Reading a nanobody interface on ribosomal protein uL18

An isoleucine on a helix, with a glutamate about one turn before it and a lysine just beyond, marks the site on large ribosomal subunit protein uL18 where this nanobody is modelled to sit. The structures and outcomes described here all come from a prediction model, and real binding may differ.

Target sequence: MNKLSSNSGRIQRKRRVRAKISGTASRPRLAVFKSLKSIYAQVIDDTIGKTLASAKLSDLKKASNTVDGAKQVGKLIAEKCIALKIVSVTYDRAGYRYHGKVKALAEGAREGGLQF

Starting nanobody: QVQLQESGGGLVQAGGSLRLSCAASGRTSSILLTGWYRQAPGKEREFVATIFWTGTAYYADSVKGRFTISRDNAKNTVYLQMNSLKPEDTAVYYCAAAVRGTRRAIYDPRFYNYWGQGTQVTVSS

A model of the two together, with the target as the first chain:
Amino acid sequence: MNKLSSNSGRIQRKRRVRAKISGTASRPRLAVFKSLKSIYAQVIDDTIGKTLASAKLSDLKKASNTVDGAKQVGKLIAEKCIALKIVSVTYDRAGYRYHGKVKALAEGAREGGLQF
Amino acid sequence: QVQLQESGGGLVQAGGSLRLSCAASGRTSSILLTGWYRQAPGKEREFVATIFWTGTAYYADSVKGRFTISRDNAKNTVYLQMNSLKPEDTAVYYCAAAVRGTRRAIYDPRFYNYWGQGTQVTVSS
Repeated sequence: MNKLSSNSGRIQRKRRVRAKISGTASRPRLAVFKSLKSIYAQVIDDTIGKTLASAKLSDLKKASNTVDGAKQVGKLIAEKCIALKIVSVTYDRAGYRYHGKVKALAEGAREGGLQF
Repeated sequence: QVQLQESGGGLVQAGGSLRLSCAASGRTSSILLTGWYRQAPGKEREFVATIFWTGTAYYADSVKGRFTISRDNAKNTVYLQMNSLKPEDTAVYYCAAAVRGTRRAIYDPRFYNYWGQGTQVTVSS
């Protein structure tokens, strides 16, 4: 193995985060996913491997892939959680730095009523 | 730190319509849900409908298809349009708001932090 992809460092950071963060039914994991075109979130019960709720930019009217759009996704995932009686979550930034869209999503989720 | 004021109640004949309004003031940006409850004499307060700041609405089975909850963010006001009214809809209607999530169901009145004074709706046969 004489080469590593540029994605290797993020994958190792993601594995370290997952080793410290695991979601349960009463305190599921709020995971963020980022791509060039979108940002989205899932709330996951790792004890049964089930996604309990999800939210993405296309679920929102007039949202774009910006800091403000990410905040709106955060508020939407919080709404879905509250409807399921979920208030407390563990934030999993999936190896991304806590700034920009990742930070905005977390802030939106907190403003929408989630605790973490 | 949120105040709620209901209006629009009154007397109406069965089959008629009323629109209730719930105007919010104070720290209205903190509101997550605004809903309506009703209480007939000698009965416990009953869930009617609730709406998230996003516009997503939930209804009690007894009013689904007849009542519509909506919001006007510019006016900080939530409306309950009540159509096809029946004598059993007679009650004091209360507006309620929640400013944070809890582990309770959104139809549980204990979910809500702030309450209005109520408005009487009377449906005559």

Numbering runs sequentially along each chain and follows no antibody scheme. The isoleucine is target Ile82, contacted at the outset by binder Phe52 in CDR2 and by Ile106 and Phe111 in CDR3. Binder Thr54 and Thr56 hydrogen-bond to target Glu79, while binder Trp53 lies against target Lys75 and binder Leu32 against target Gly112. Each step is compared with its parent, the best design up to that point.

1. What happens when binder Phe52, in CDR2, changes to Gln? The replacement is predicted to be severely damaging. In the parent, the ring rests against target Glu79 and Ile82, whereas with Gln the model cannot place the nanobody reliably. A flexible, polar amide is probably a poor substitute for a broad nonpolar face. Phe52 stays.

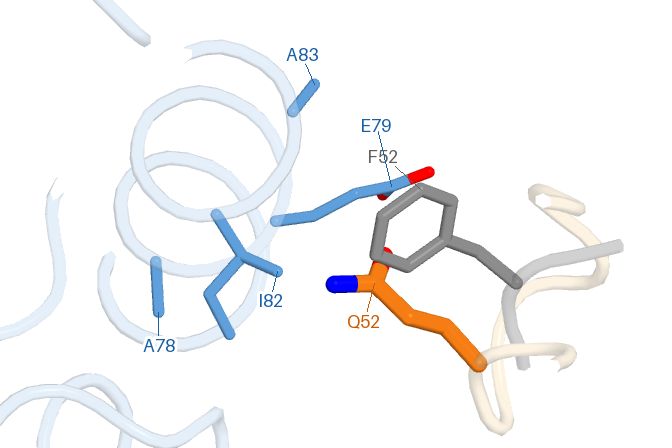
Phe52 to Gln near target Glu79, Ile82 and Ala83, with the old side chain in gray, the new one in orange and target residues in blue. In every panel, a dashed line is a polar contact in that particular model; only those that persist from model to model count as bonds in the text.

2. How does Thr102 to Trp, in the binder's CDR3, fare? It is predicted to be damaging and is dropped. Thr only grazes target Lys85 and Val87, and the Trp variant has no dependable docked position. The large indole may be hard to accommodate, though no contacts are available to confirm this.

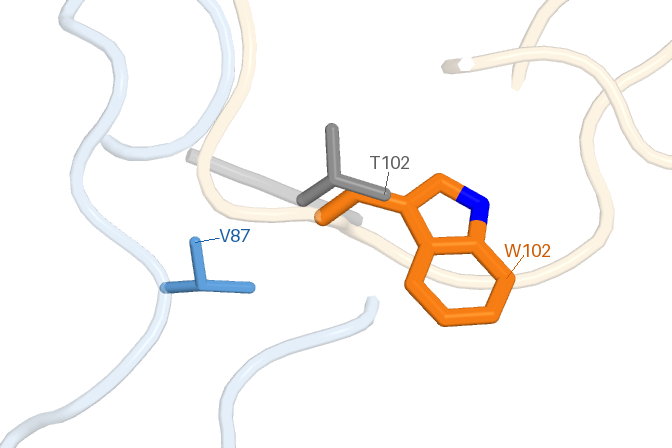
Thr102 to Trp beside target Val87.

3. And next door, what of Gly101 to Lys? Here the prediction is strongly damaging. Gly lies just within reach of target Ile82, Val87, Gly113 and Gln115, and with Lys the arrangement of the complex becomes uncertain. A long, charged side chain probably fits badly into this close, largely nonpolar space. The parent is retained.

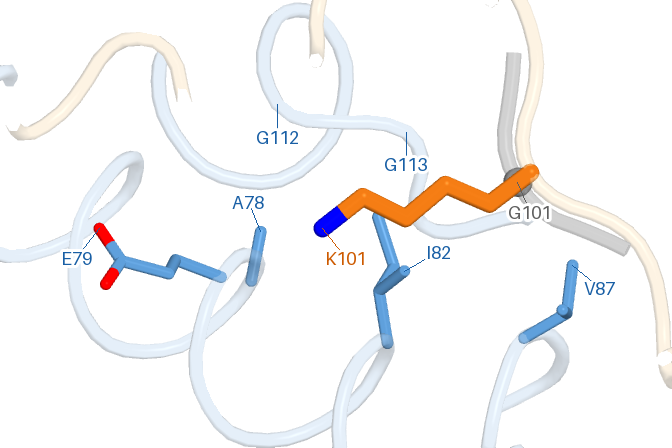
Gly101 to Lys, overlaid on the parent's pose, with target Ile82, Val87 and Gly113.

4. Does trimming one carbon, with Ile106 to Val in CDR3, matter? The replacement is predicted to be tolerated, with essentially no change. Ile sits against target Ile82 while the shorter Val hardly reaches it, which suggests that this contact can loosen at little cost. With nothing gained, Ile106 stays.

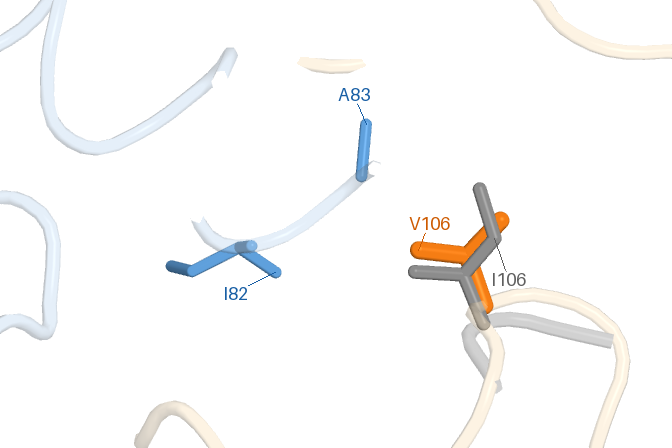
Ile106 to Val next to target Ile82 and Ala83.

5. What follows from Thr54 to Leu, in CDR2? This is predicted to be highly advantageous, and the variant becomes the parent. Thr touches and hydrogen-bonds to target Glu79. Leu spreads across target Lys75, Leu76 and Glu79, and bonds to Glu79 through its backbone. Elsewhere, binder Leu32 gains contact with target Gly113 and binder Ile106 with target Ala83, although binder Thr56 loses its hydrogen bond. Lys and Glu have nonpolar stems beneath their charged tips, and covering these along with Leu76 plausibly outweighs the polar bonding given up.

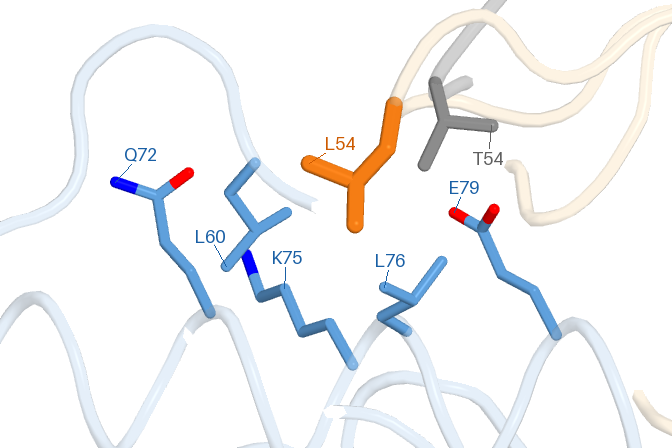
Thr54 to Leu with target Lys75, Leu76 and Glu79.

6. What does a single methyl group do, in Gly101 to Ala? The model predicts an advantageous effect, so Ala101 is carried forward. Gly merely skirts target Ile82, Val87 and Gly113, but Ala nestles against all three. Set beside the Lys result, this suggests a small hollow suited to a small nonpolar group.

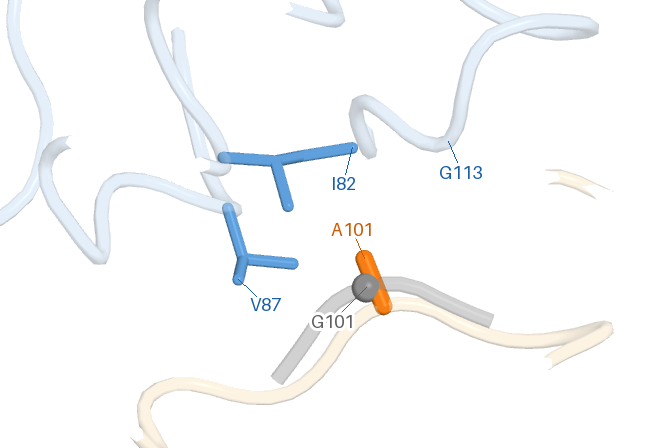
Gly101 to Ala among target Ile82, Val87 and Gly113.

7. How do Leu54 to Tyr in CDR2 and Ala105 to Ile in CDR3 work together? The pair is predicted to be damaging, and neither is kept. Tyr preserves the contacts of Leu and adds target Leu60 and Gln72, while binder residue 105 only brushes target Lys85 either way. The contacts do not explain the decline, and it cannot be assigned to either replacement alone.

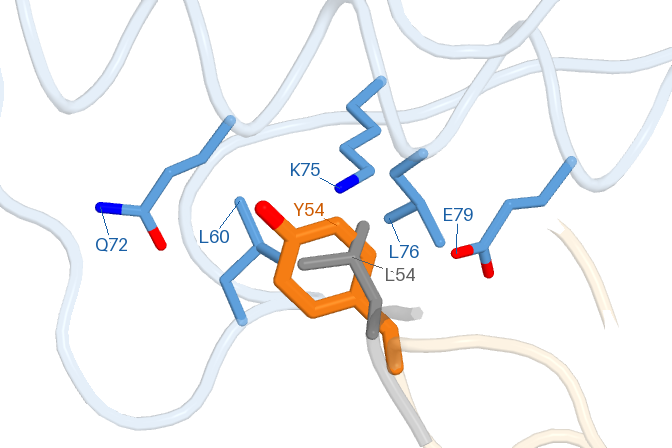
Leu54 to Tyr with target Leu60, Gln72, Lys75, Leu76 and Glu79.

8. What is the effect of Phe52 to Glu? It is predicted to be very damaging, leaving the parent in place. The ring by now covers target Glu79, Ile82 and Ala83, and the Glu variant yields no trustworthy complex. Likely reasons are the lost nonpolar surface and a negative charge brought close to target Glu79.

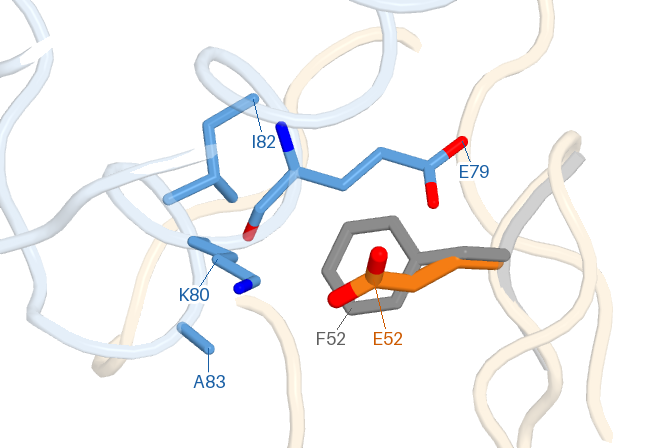
Phe52 to Glu, overlaid on the parent's pose, with target Glu79, Lys80, Ile82 and Ala83.

9. How does Leu54 to Phe compare with the parent? The predicted effect is strongly damaging, so Leu54 remains. Phe keeps the contacts of Leu and reaches target Leu60, but the nanobody shifts. Binder Gly55 and Thr56 gain hydrogen bonds to target Glu79, while binder Phe52 leaves target Ala83 and binder Ala101 comes away from target Ile82 and Val87. The ring seems to lever the binder off packing that the new bonds cannot make up for.

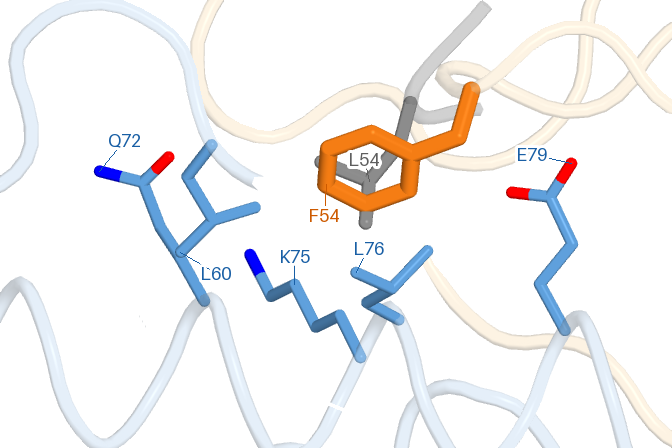
Leu54 to Phe near target Leu60, Lys75, Leu76 and Glu79.

10. What if Phe52 to His is combined with Ile106 to Asn? Together they are predicted to be severely damaging, and both are discarded. In the parent, both binder residues lie against target Ile82 and Ala83, and Phe52 also meets Glu79. The variant cannot be positioned with any certainty. Two more polar side chains probably suit this nonpolar patch poorly, though their separate shares are unknown.

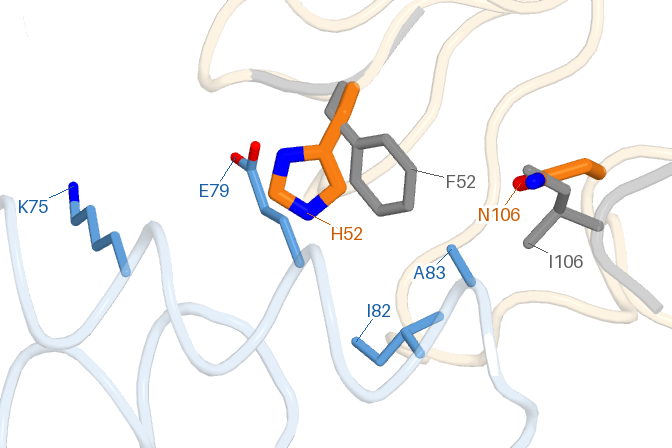
Phe52 to His and Ile106 to Asn, overlaid on the parent's pose, with target Glu79, Ile82 and Ala83.

11. Where do Thr56 to Leu in CDR2 and Ala105 to Ser in CDR3 lead? This combination is predicted to be advantageous, and both enter the parent. Thr56 has only a glancing contact with target Glu79, whereas Leu lies along Glu79 and Lys80. Ser105, like Ala, scarcely meets target Lys85. The added packing on the helix is a plausible explanation, but the step does not separate the two replacements.

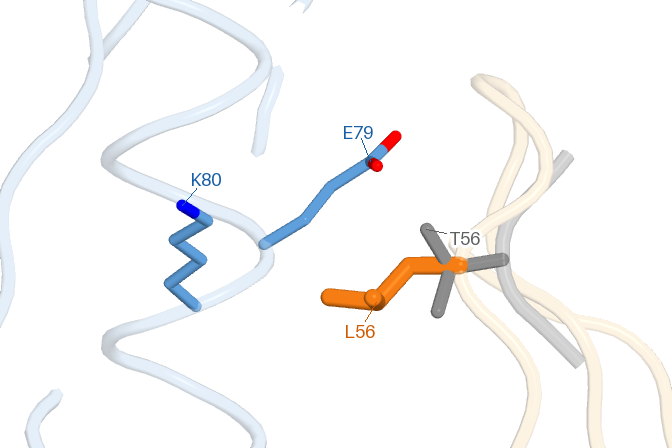
Thr56 to Leu beside target Glu79 and Lys80.

12. What comes of altering the charge of CDR3 with Arg104 to Leu and Ser105 to Asp? The pair is predicted to be tolerated, leaving the design about level, and is not adopted. Binder residue 104 stays at the fringe of target Lys85, while Asp105 comes into closer contact with it than Ser does. Opposite charges may gain little at an edge where water competes for both.

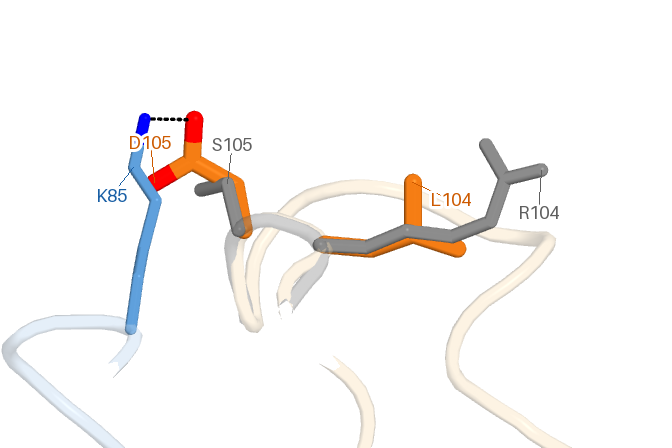
Arg104 to Leu and Ser105 to Asp near target Lys85.

13. How does the design respond to Leu54 to Val? The replacement is predicted to be damaging and is set aside. Val still meets target Lys75, Leu76 and Glu79 and keeps the backbone hydrogen bond, but binder Phe52 loses contact with target Ala83. Short and branched near the backbone, like Thr, Val may seat the loop less well than Leu.

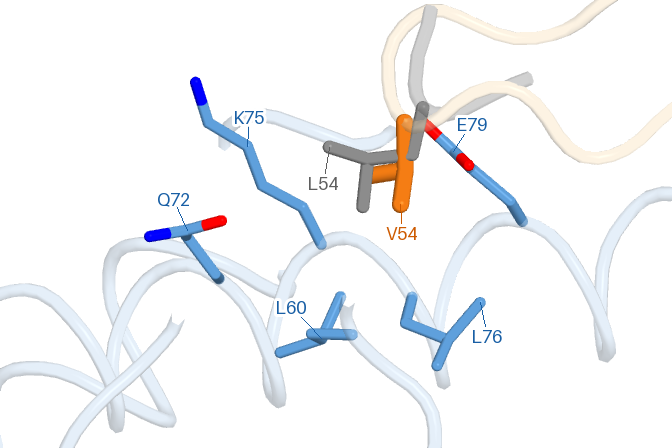
Leu54 to Val with target Lys75, Leu76 and Glu79.

14. What does Phe111 to Leu, in CDR3, change? Very little, as it is predicted to be tolerated. Phe leans on target Ile82 and Leu makes no consistent contact with the target, so this particular contact appears dispensable. The parent keeps Phe111.

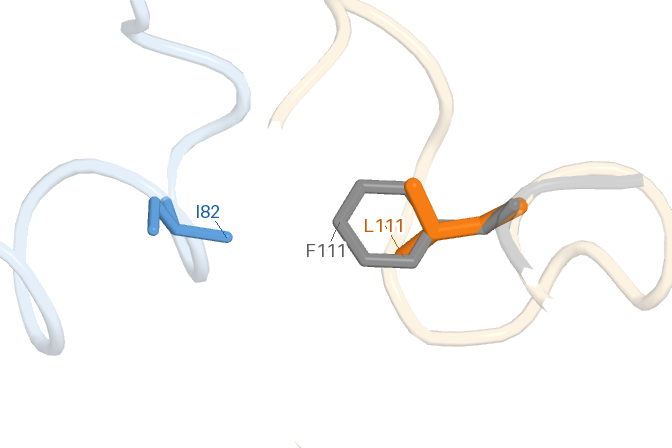
Phe111 to Leu near target Ile82.

15. What about Leu56 to Pro? A damaging effect is predicted, and Leu56 stays. Leu lies along target Glu79 and Lys80, while Pro only skims Leu76 and Glu79. Its compact ring probably lacks the reach, and it may also constrain the CDR2 backbone unfavorably.

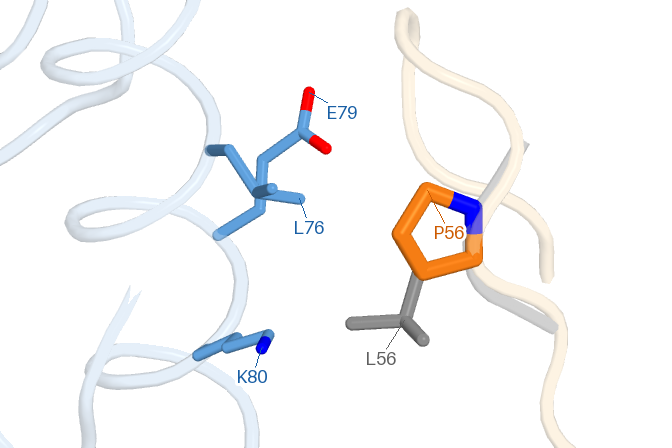
Leu56 to Pro with target Leu76, Glu79 and Lys80.

16. What results from Leu32 to Gln in CDR1 with Arg103 to Trp in CDR3? They are predicted to be highly damaging as a pair, and neither is retained. Binder residue 32 trades packing against target Gly112 and Gly113 for a hydrogen bond to the backbone of target Glu111. Binder residue 103 gives up a hydrogen bond to the backbone of target Ser26 and settles on target Ile82, Lys85 and Val87. Meanwhile, binder Phe52 loses target Ala83, binder Ala101 loses target Ile82, and the backbone of binder Trp53 loses its bond to target Glu79. The new contacts seem to come at the expense of established ones, though either replacement could be responsible.

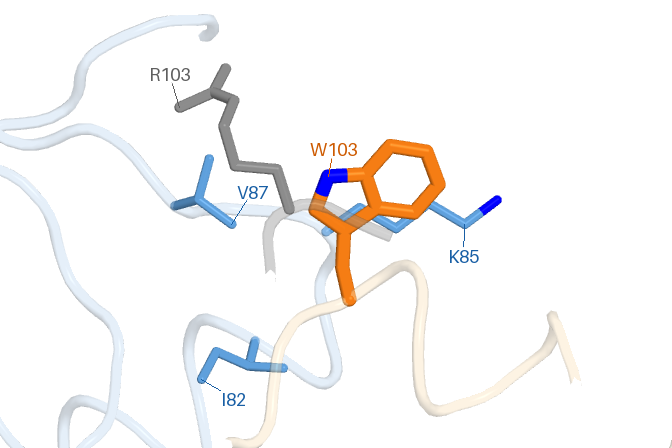
Arg103 to Trp, with the parent overlaid on the variant's pose, near target Ile82, Lys85 and Val87.

17. How do Phe52 to Lys and Leu54 to Glu, both in CDR2, fare? The prediction is severely damaging, and the parent stands. Between them, Phe and Leu cover target Lys75, Leu76, Glu79, Ile82 and Ala83, and with the charged pair the model finds no convincing placement. Although the helix offers opposite charges, nonpolar coverage appears to matter more here.

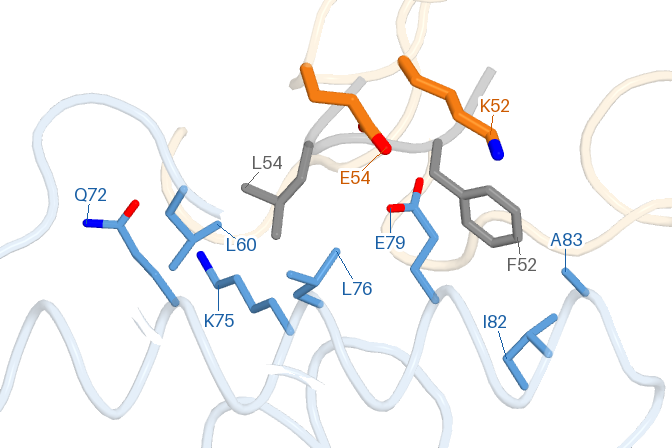
Phe52 to Lys and Leu54 to Glu with target Lys75, Leu76, Glu79, Ile82 and Ala83.

The best design overall is the one from step 11. It carries Thr54 to Leu, Thr56 to Leu, Gly101 to Ala and Ala105 to Ser, is predicted to be far better than the start, and has a confidently modelled interface.

Final sequence: QVQLQESGGGLVQAGGSLRLSCAASGRTSSILLTGWYRQAPGKEREFVATIFWLGLAYYADSVKGRFTISRDNAKNTVYLQMNSLKPEDTAVYYCAAAVRATRRSIYDPRFYNYWGQGTQVTVSS

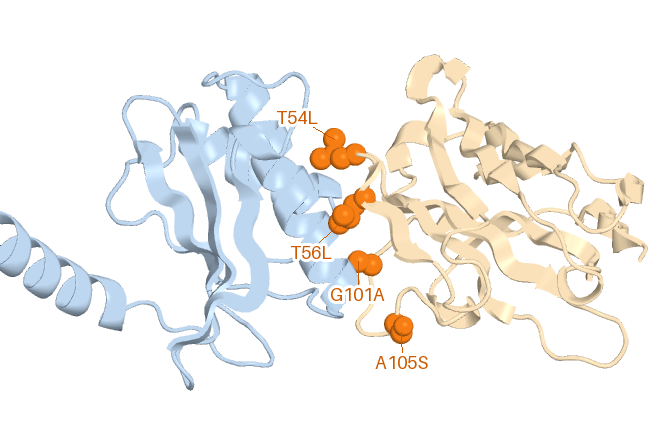
The whole final complex, with the target in pale blue, the binder in pale orange and side chains that differ from the start as orange spheres.

The predictions favor a binder that covers the target helix from Lys75 to Ala83 with nonpolar side chains of closely matched size. In CDR2, that means Phe52 over target Glu79, Ile82 and Ala83, and Leu at 54, where it outperforms Thr, Val and Phe. Leu at 56 extends the cover to target Lys80, while the backbone of binder residues 53 and 54 supplies hydrogen bonds to Glu79. In CDR3, a small Ala101 fits against target Ile82, Val87 and Gly113. Binder Leu32 and Arg103 are best kept, although they are only tested together. There is more latitude at binder positions 104 and 105, and smaller nonpolar residues are tolerated at 106 and 111. The predictions argue against polar or charged residues at binder position 52, an aromatic ring at 54, Pro at 56, Lys at 101 and Trp at 102, and against new contacts that displace the existing packing around target Ile82 and Ala83.